# Nanobody substitutions against a DUF465 domain-containing protein

The target is a DUF465 domain-containing protein from Alphaproteobacteria.

Target sequence: MGFELSPEEIEAFTAELARLREEHRDLDSAIDALERMGAINQIQVQRLKKRKLYLKDRITQIEDALTPDIIA

Starting nanobody, numbered sequentially along the chain: EVQLVESGGRLVRTGGSLRLSCAASGFTHNNYLLGWFRQAPGKEREVVAAIIWSSGFSTHASFVKGRFTISRDNAKNTVYLQMNSLKPEDTAVYYCAALDMSSPDKADPKVYWGQGTQVTVSS

This is the structural model for those sequences.
């Protein structure tokens, strides 16, 4: 059974998940701040949005790894 | 209180390079967006580049076209702007700014400004 995570792996994934969630939240706040300053049309905001999508995908992958599968 | 001190602005020739520094102090948390802005005489202030302090992820204004790079050094609490291939159109006062992204009042965000550093590009 190679699917069960060790305590060390669970701790590592949990720490990584917290870091990724914080970075994703920070990107949301940065986009909002740039919009409020009227800077969004001058800046390459698509780089921020692409990074945000990447972080969301990584978060989902780790959440799935930490959630036991249901075996029928 | 957040304080920002720019340095490094000077006279350079067209095609030259220059690095600006912004020493930051007084951060009470790590949830800031740092940026460089510039203002030429008779023009409105415009964004040049921005960097998320906590992650180092950055973006630049479209007019930069790869000539400028924003970066940070967390150990020195400093943000940099490396400017290459300078043109006379880049002549302006360059300002460092910090936007507090943790503020609950999104209608009135707190922005801290430096005093600015003059960059002059001669032909």
């Amino acid at each position: 059974m190679g699917f069960e995570l060790s305590p060390e792996e669970i701790e590592a994934f949990t720490a990584e998940l917290a870091r990724l969630r914080e970075e994703h939240r920070d990107l949301d706040s940065a986009i909002d701040a740039l919009e409020r300053m009227g800077a969004i049309n001058q800046i390459q905001v698509q780089r921020l949005k692409k990074r945000k999508l990447y972080l969301k995908d990584r978060i989902t992958q780790i959440e799935d790894a930490l959630t036991p599968d249901i075996i029928a | 209180e957040v304080q920002l001190v720019e340095s490094g602005g000077r006279l350079v020739r067209t095609g030259g390079s220059l690095r600006l520094s912004c020493a930051a102090s007084g951060f009470t948390h790590n949830n800031y967006l740092l940026g460089w802005f510039r203002q030429a005489p008779g023009k409105e202030r415009e964004v040049v580049a921005a960097i998320i302090w906590s992650s180092g992820f950055s973006t630049h204004a479209s007019f930069v076209k790869g000539r400028f790079t924003i970066s940070r050094d967390n150990a020195k609490n400093t943000v940099y702007l490396q400017m290459n291939s300078l043109k006379p159109e880049d002549t302006a006062v360059y300002y460092c700014a910090a936007l507090d992204m943790s503020s609950p009042d999104k209608a009135d965000p707190k922005v801290y400004w430096g005093q600015g550093t003059q960059v002059t590009v001669s032909s």

All structures and effects on binding described here are computed, not measured.

## Phe57Tyr

With the starting nanobody as the baseline, Phe57Tyr in CDR2 is predicted to diminish binding. The original ring lies against target Leu27, Arg47, Leu48 and Arg51. An added hydroxyl may be hard to accommodate there, but the design cannot be placed reliably enough to show this.

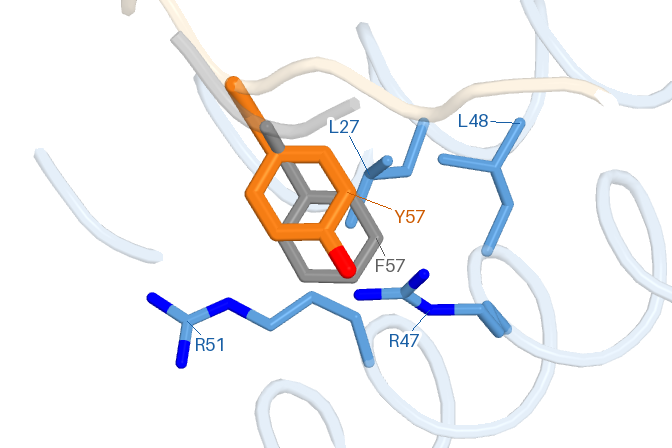
Phe57Tyr, with the old side chain in gray, the new one in orange, and target Leu27, Arg47, Leu48 and Arg51 in blue. The close-ups each come from a single predicted structure, whose polar contacts are dashed; only those that persist from model to model count as bonds in the text.

## Ser58Gln and Thr59Gln

Predicted affinity falls with Ser58Gln and Thr59Gln in CDR2. In the baseline, the Ser58 backbone hydrogen-bonds to target Arg47, while Thr59 contacts target Ile43 and Leu48 and hydrogen-bonds to the Gln44 backbone. Longer side chains may crowd this close approach, although the new pose is uncertain and neither substitution is isolated.

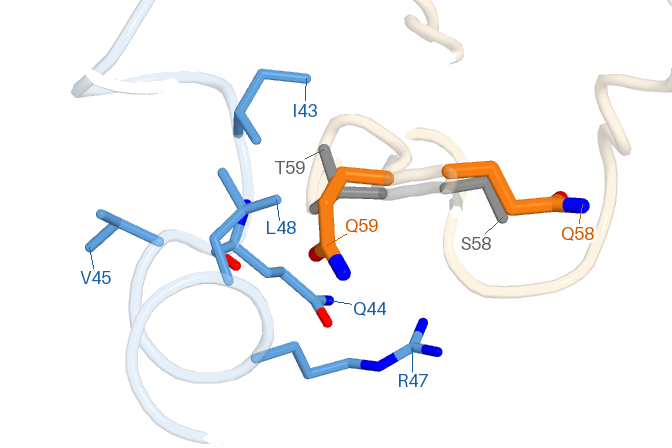
Ser58Gln and Thr59Gln beside target Ile43, Gln44, Val45, Arg47 and Leu48.

## Met101His and Pro109Tyr

Met101His and Pro109Tyr, both in CDR3, leave predicted affinity about level, and neither is kept. His101 retains methionine's contacts with target Ser29 and Ala30, reaches Asp26 and hydrogen-bonds to Ser29. Tyr109 meets target Ala33, whereas proline met Arg36. Binder Lys106 gains packing against target Asp32, but binder Leu33 loses target Ala30, so gains and losses may cancel.

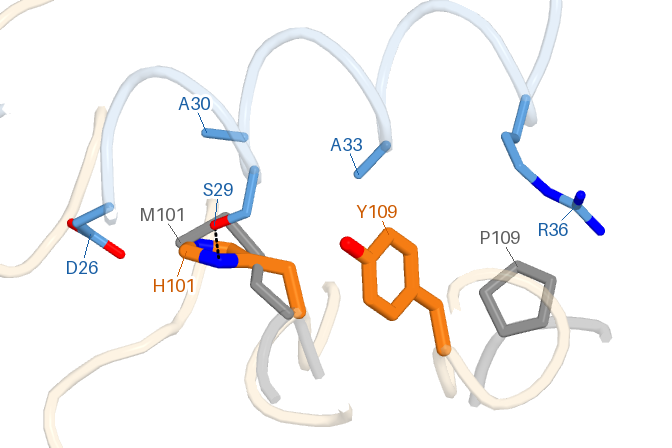
Met101His and Pro109Tyr with target Asp26, Ser29, Ala30, Ala33 and Arg36.

## Asn30Leu and Pro109His

Combining Asn30Leu in CDR1 with Pro109His makes little difference to predicted binding, and the baseline stands. Binder position 30 has no persistent target contact in either form. His109 preserves the packing against target Arg36 and adds a hydrogen bond to it, without evident net benefit.

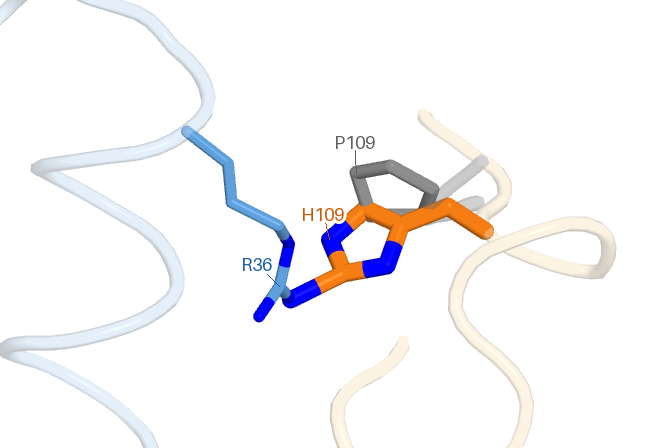
Pro109His next to target Arg36.

## Phe57Pro

Phe57Pro gives a far poorer predicted binder, with no dependable pose. Proline removes the ring that spans target Leu27, Arg47, Leu48 and Arg51. It also restricts the backbone, which may distort CDR2 beside the hydrogen bond from binder Ser58 to target Arg47.

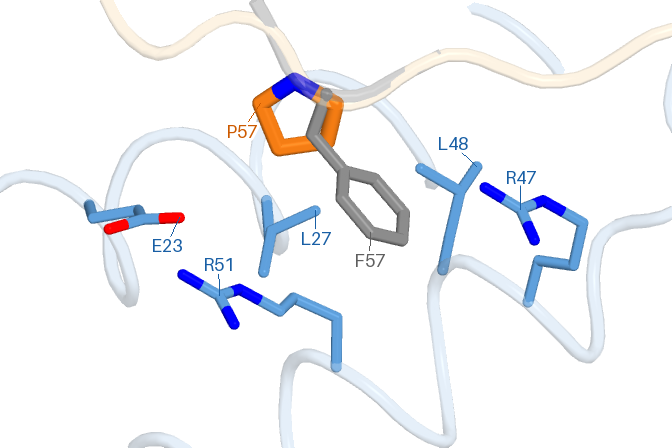
Phe57Pro overlaid on the baseline pose, with target Glu23, Leu27, Arg47, Leu48 and Arg51.

## Ile52Leu and Pro109Trp

Together, Ile52Leu in CDR2 and Pro109Trp lower predicted affinity. In the baseline, Ile52 rests against target Asp26, Leu27 and Ala30, and Pro109 against target Arg36. Altered branching or the bulky indole could spoil the fit, but the modelled complex is too uncertain to say which.

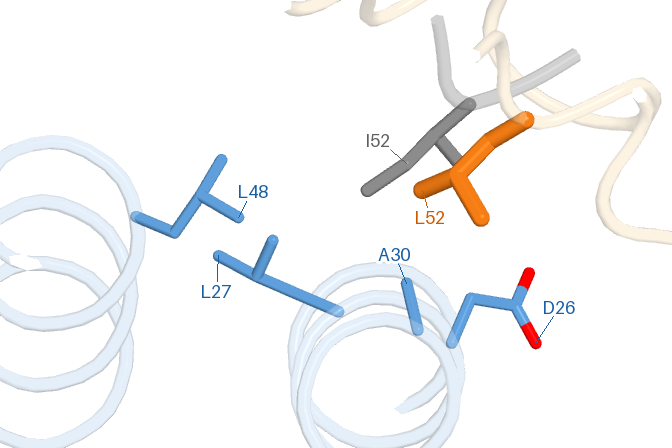
Ile52Leu among target Asp26, Leu27, Ala30 and Leu48.

## Phe57Lys and Leu99Met

Predicted affinity falls sharply when Phe57Lys is paired with Leu99Met in CDR3. Lysine would bring a positive charge near target Arg47 and Arg51, while methionine replaces a leucine that touches target Ala33 and Met37. Repulsion is plausible, but no reliable pose emerges and either substitution could contribute.

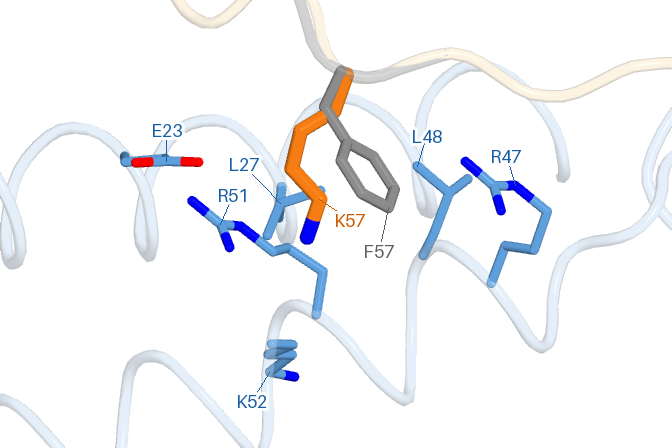
Phe57Lys overlaid on the baseline pose, with target Glu23, Leu27, Arg47, Leu48, Arg51 and Lys52.

## Leu99Ala

Leu99Ala is predicted to boost binding, and this design becomes the baseline. Alanine still contacts target Ala33 and Met37, suggesting that leucine is bulkier than this helical surface requires. The pose shifts: binder Leu33 reaches target Ala33, and binder Ser55 hydrogen-bonds to target Asp26. Meanwhile, binder Val47 loses its packing with target Gln42 and Ile43, as does binder Ile52 with target Leu27.

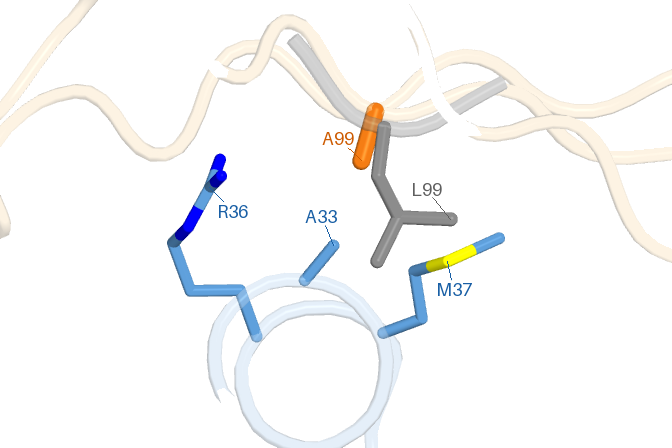
Leu99Ala with target Ala33, Arg36 and Met37, the previous binder overlaid on the new pose.

## Phe57Val and Ala98Ile

Adding Phe57Val and the CDR3 substitution Ala98Ile yields a poorer predicted binder. Phe57 contacts target Asp26 and Leu27 in this baseline, whereas valine only grazes Glu23, Leu27 and Leu48. Ile98 loses alanine's marginal contact with target Met37. The binder repositions, gaining some contacts but losing those from its Ser55 to target Asp26 and its Ala99 to target Met37. The decline cannot be assigned to either substitution alone.

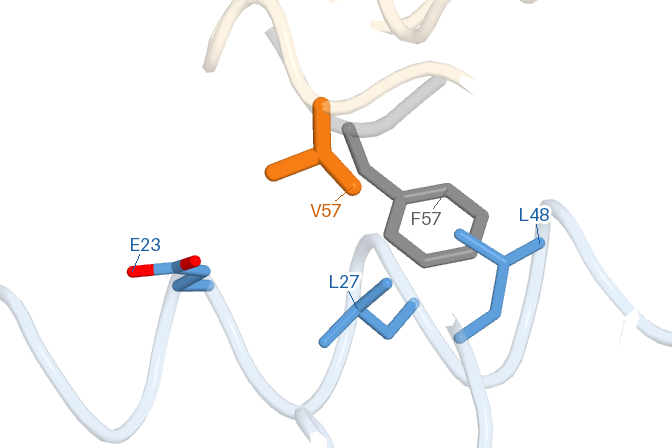
Phe57Val with target Glu23, Leu27 and Leu48, the previous binder overlaid on the new pose.

## Asn31Lys

With Asn31Lys in CDR1, predicted affinity rises, and the substitution joins Leu99Ala in the baseline. Asparagine makes no lasting target contact, but lysine lies against target Glu22 and Asp26 and forms salt bridges with both. Its length and charge probably suit these acids, which sit one helical turn apart. The pose shifts again, restoring the packing of binder Val47 and Ile52, while binder Leu33, Ser55 and Ala99 lose their respective contacts with target Ala33, Asp26 and Met37.

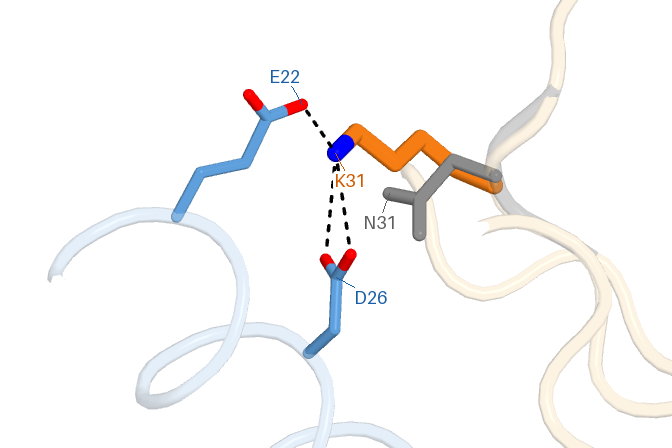
Asn31Lys with target Glu22 and Asp26, the previous binder overlaid on the new pose.

## Met101Lys

Met101Lys is expected to diminish binding. It exchanges packing against target Ser29 and Ala30 for a salt bridge with Asp26. Binder Tyr32 gains contact with all three, but binder Lys31 loses its salt bridge to target Glu22 and its packing against both acids. The lysines may be competing for one acidic patch.

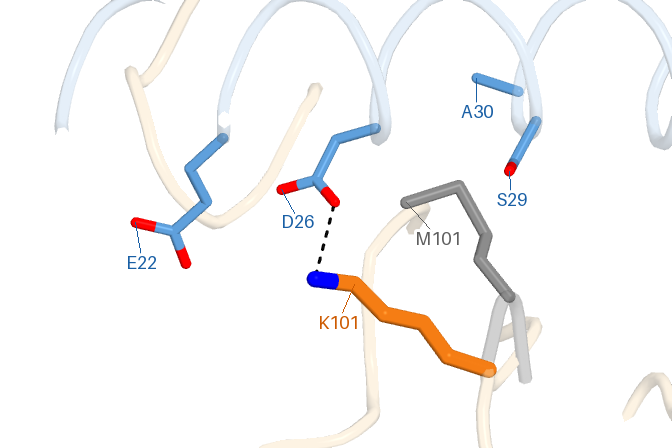
Met101Lys near target Glu22, Asp26, Ser29 and Ala30.

## Phe57Lys and Pro109Gln

The design carrying Phe57Lys and Pro109Gln is a poorer predicted binder. Lys57 keeps none of the ring's contacts, again consistent with repulsion by the target arginines, and Gln109 only brushes target Arg36. In the shifted pose, binder Leu33 and Ala97 reach target Met37, but binder Lys31 loses its packing and its salt bridge to target Glu22. Either substitution may contribute.

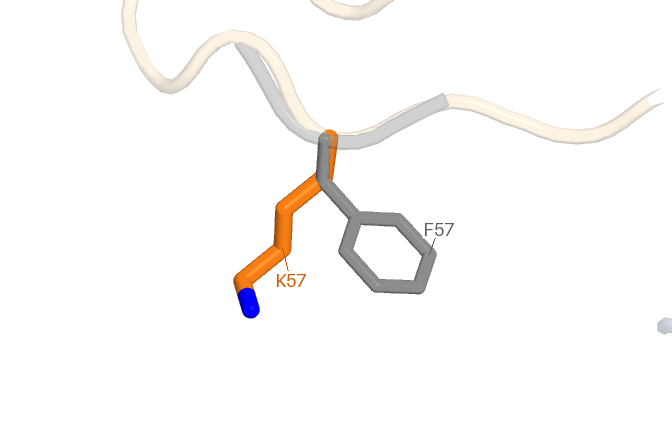
Phe57Lys, the previous binder overlaid on the new pose, with no target residue near enough to draw.

## Leu33Lys

Leu33Lys in CDR1 causes a large fall in predicted affinity. Leucine sits against target Ala30 and Leu34, a nonpolar surface where burying a charge is likely to be costly. The design has no trustworthy pose to confirm this.

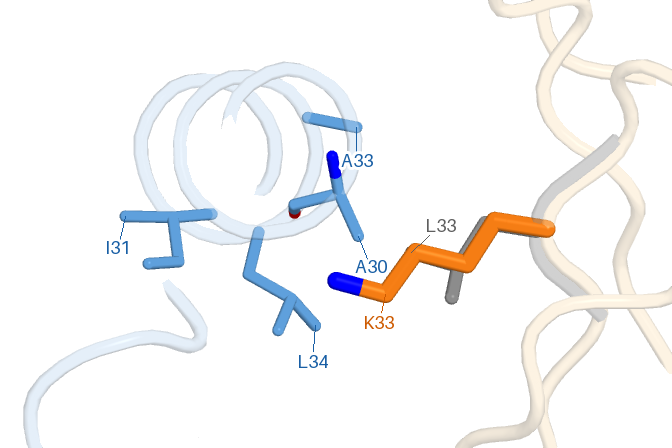
Leu33Lys overlaid on the baseline pose, with target Ala30, Ile31, Ala33 and Leu34.

## Ala107Glu and Pro109Leu

Ala107Glu and Pro109Leu in CDR3 are predicted to boost binding, and both enter the baseline. Leu109 keeps proline's contact with target Arg36 and extends to Ala33 and Met37, while binder position 107 only skims target Arg36 before and after. Binder Lys31 loses packing against target Glu22, and binder Thr59 loses its hydrogen bond to target Gln44. Broader nonpolar contact could explain the gain, as could glutamate's attraction to the arginine; the effects are not separated.

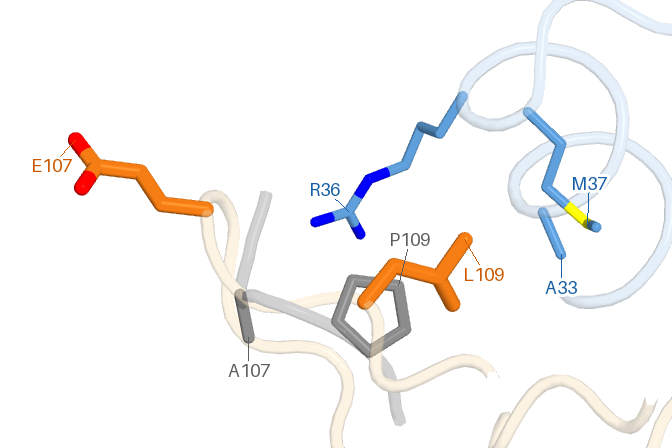
Ala107Glu and Pro109Leu with target Ala33, Arg36 and Met37.

## Phe57Val

On this baseline, Phe57Val alone leaves predicted affinity essentially unchanged and is not adopted. Valine retains target Arg51 but loses packing with Leu27, Arg47 and Leu48. Recovered contacts may compensate: binder Lys31 again lies against target Glu22, and binder Thr59 hydrogen-bonds to the target Gln44 backbone.

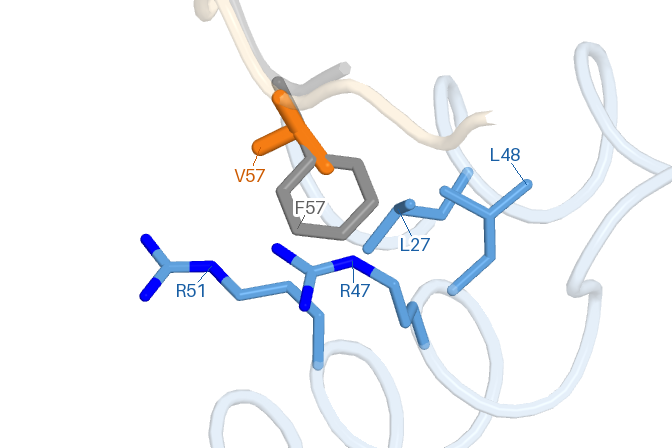
Phe57Val facing target Leu27, Arg47, Leu48 and Arg51.

## Phe57Met

Predicted binding holds roughly steady with Phe57Met, so the baseline keeps phenylalanine. Methionine contacts target Arg47, Leu48 and Arg51 but not Leu27, and binder Thr59 regains its hydrogen bond to target Gln44. An aromatic ring thus appears dispensable in this background.

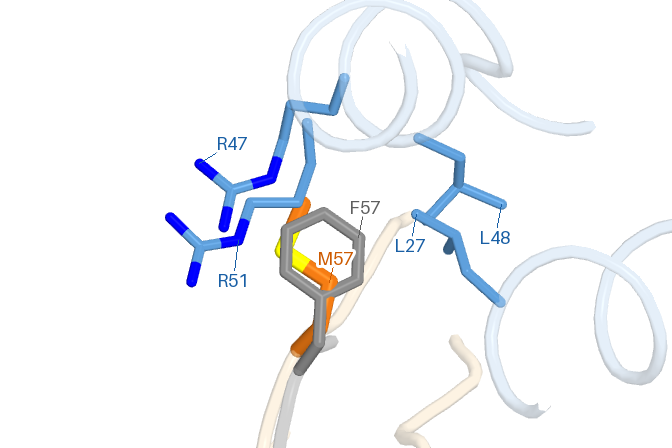
Phe57Met facing target Leu27, Arg47, Leu48 and Arg51.

## Asn31Lys, Leu99Ala, Ala107Glu and Pro109Leu combined

The best design overall carries these four substitutions. It is a far better predicted binder than the starting nanobody, and its interface is modelled with confidence.

Its sequence: EVQLVESGGRLVRTGGSLRLSCAASGFTHNKYLLGWFRQAPGKEREVVAAIIWSSGFSTHASFVKGRFTISRDNAKNTVYLQMNSLKPEDTAVYYCAAADMSSPDKEDLKVYWGQGTQVTVSS

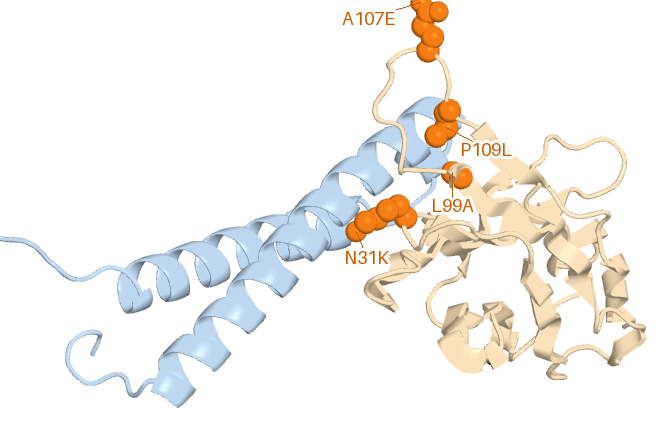
The whole complex, with the target in pale blue, the binder in pale orange, and binder Lys31, Ala99, Glu107 and Leu109 as orange spheres.

The predictions favor nonpolar coverage of the target's helical surface at Leu27, Ala30, Ala33, Leu34 and Met37. Binder Leu33, Ile52, Met101, Leu109 and Val111 supply it, together with framework Phe37 and Trp113. Small alanine is preferred to leucine at binder position 99, and Leu109 is favored as tested, alongside Glu107.

Polar contacts border this surface. A long, positive side chain at binder position 31 suits target Glu22 and Asp26, and binder Ser54 also hydrogen-bonds to that aspartate. The backbones of binder Val47, Ser58, His60 and Ser62 engage target Gln42, Gln44 and Arg47. Binder position 57 suits a nonpolar side chain, with phenylalanine, methionine and valine comparable in the final background.

The predictions argue against lysine at binder position 33, lysine at 101 alongside Lys31, and proline or tyrosine at 57. Designs containing Phe57Lys also fare poorly, as do Ser58Gln with Thr59Gln, Ile52Leu with Pro109Trp, and Phe57Val with Ala98Ile, although that evidence comes only from paired substitutions.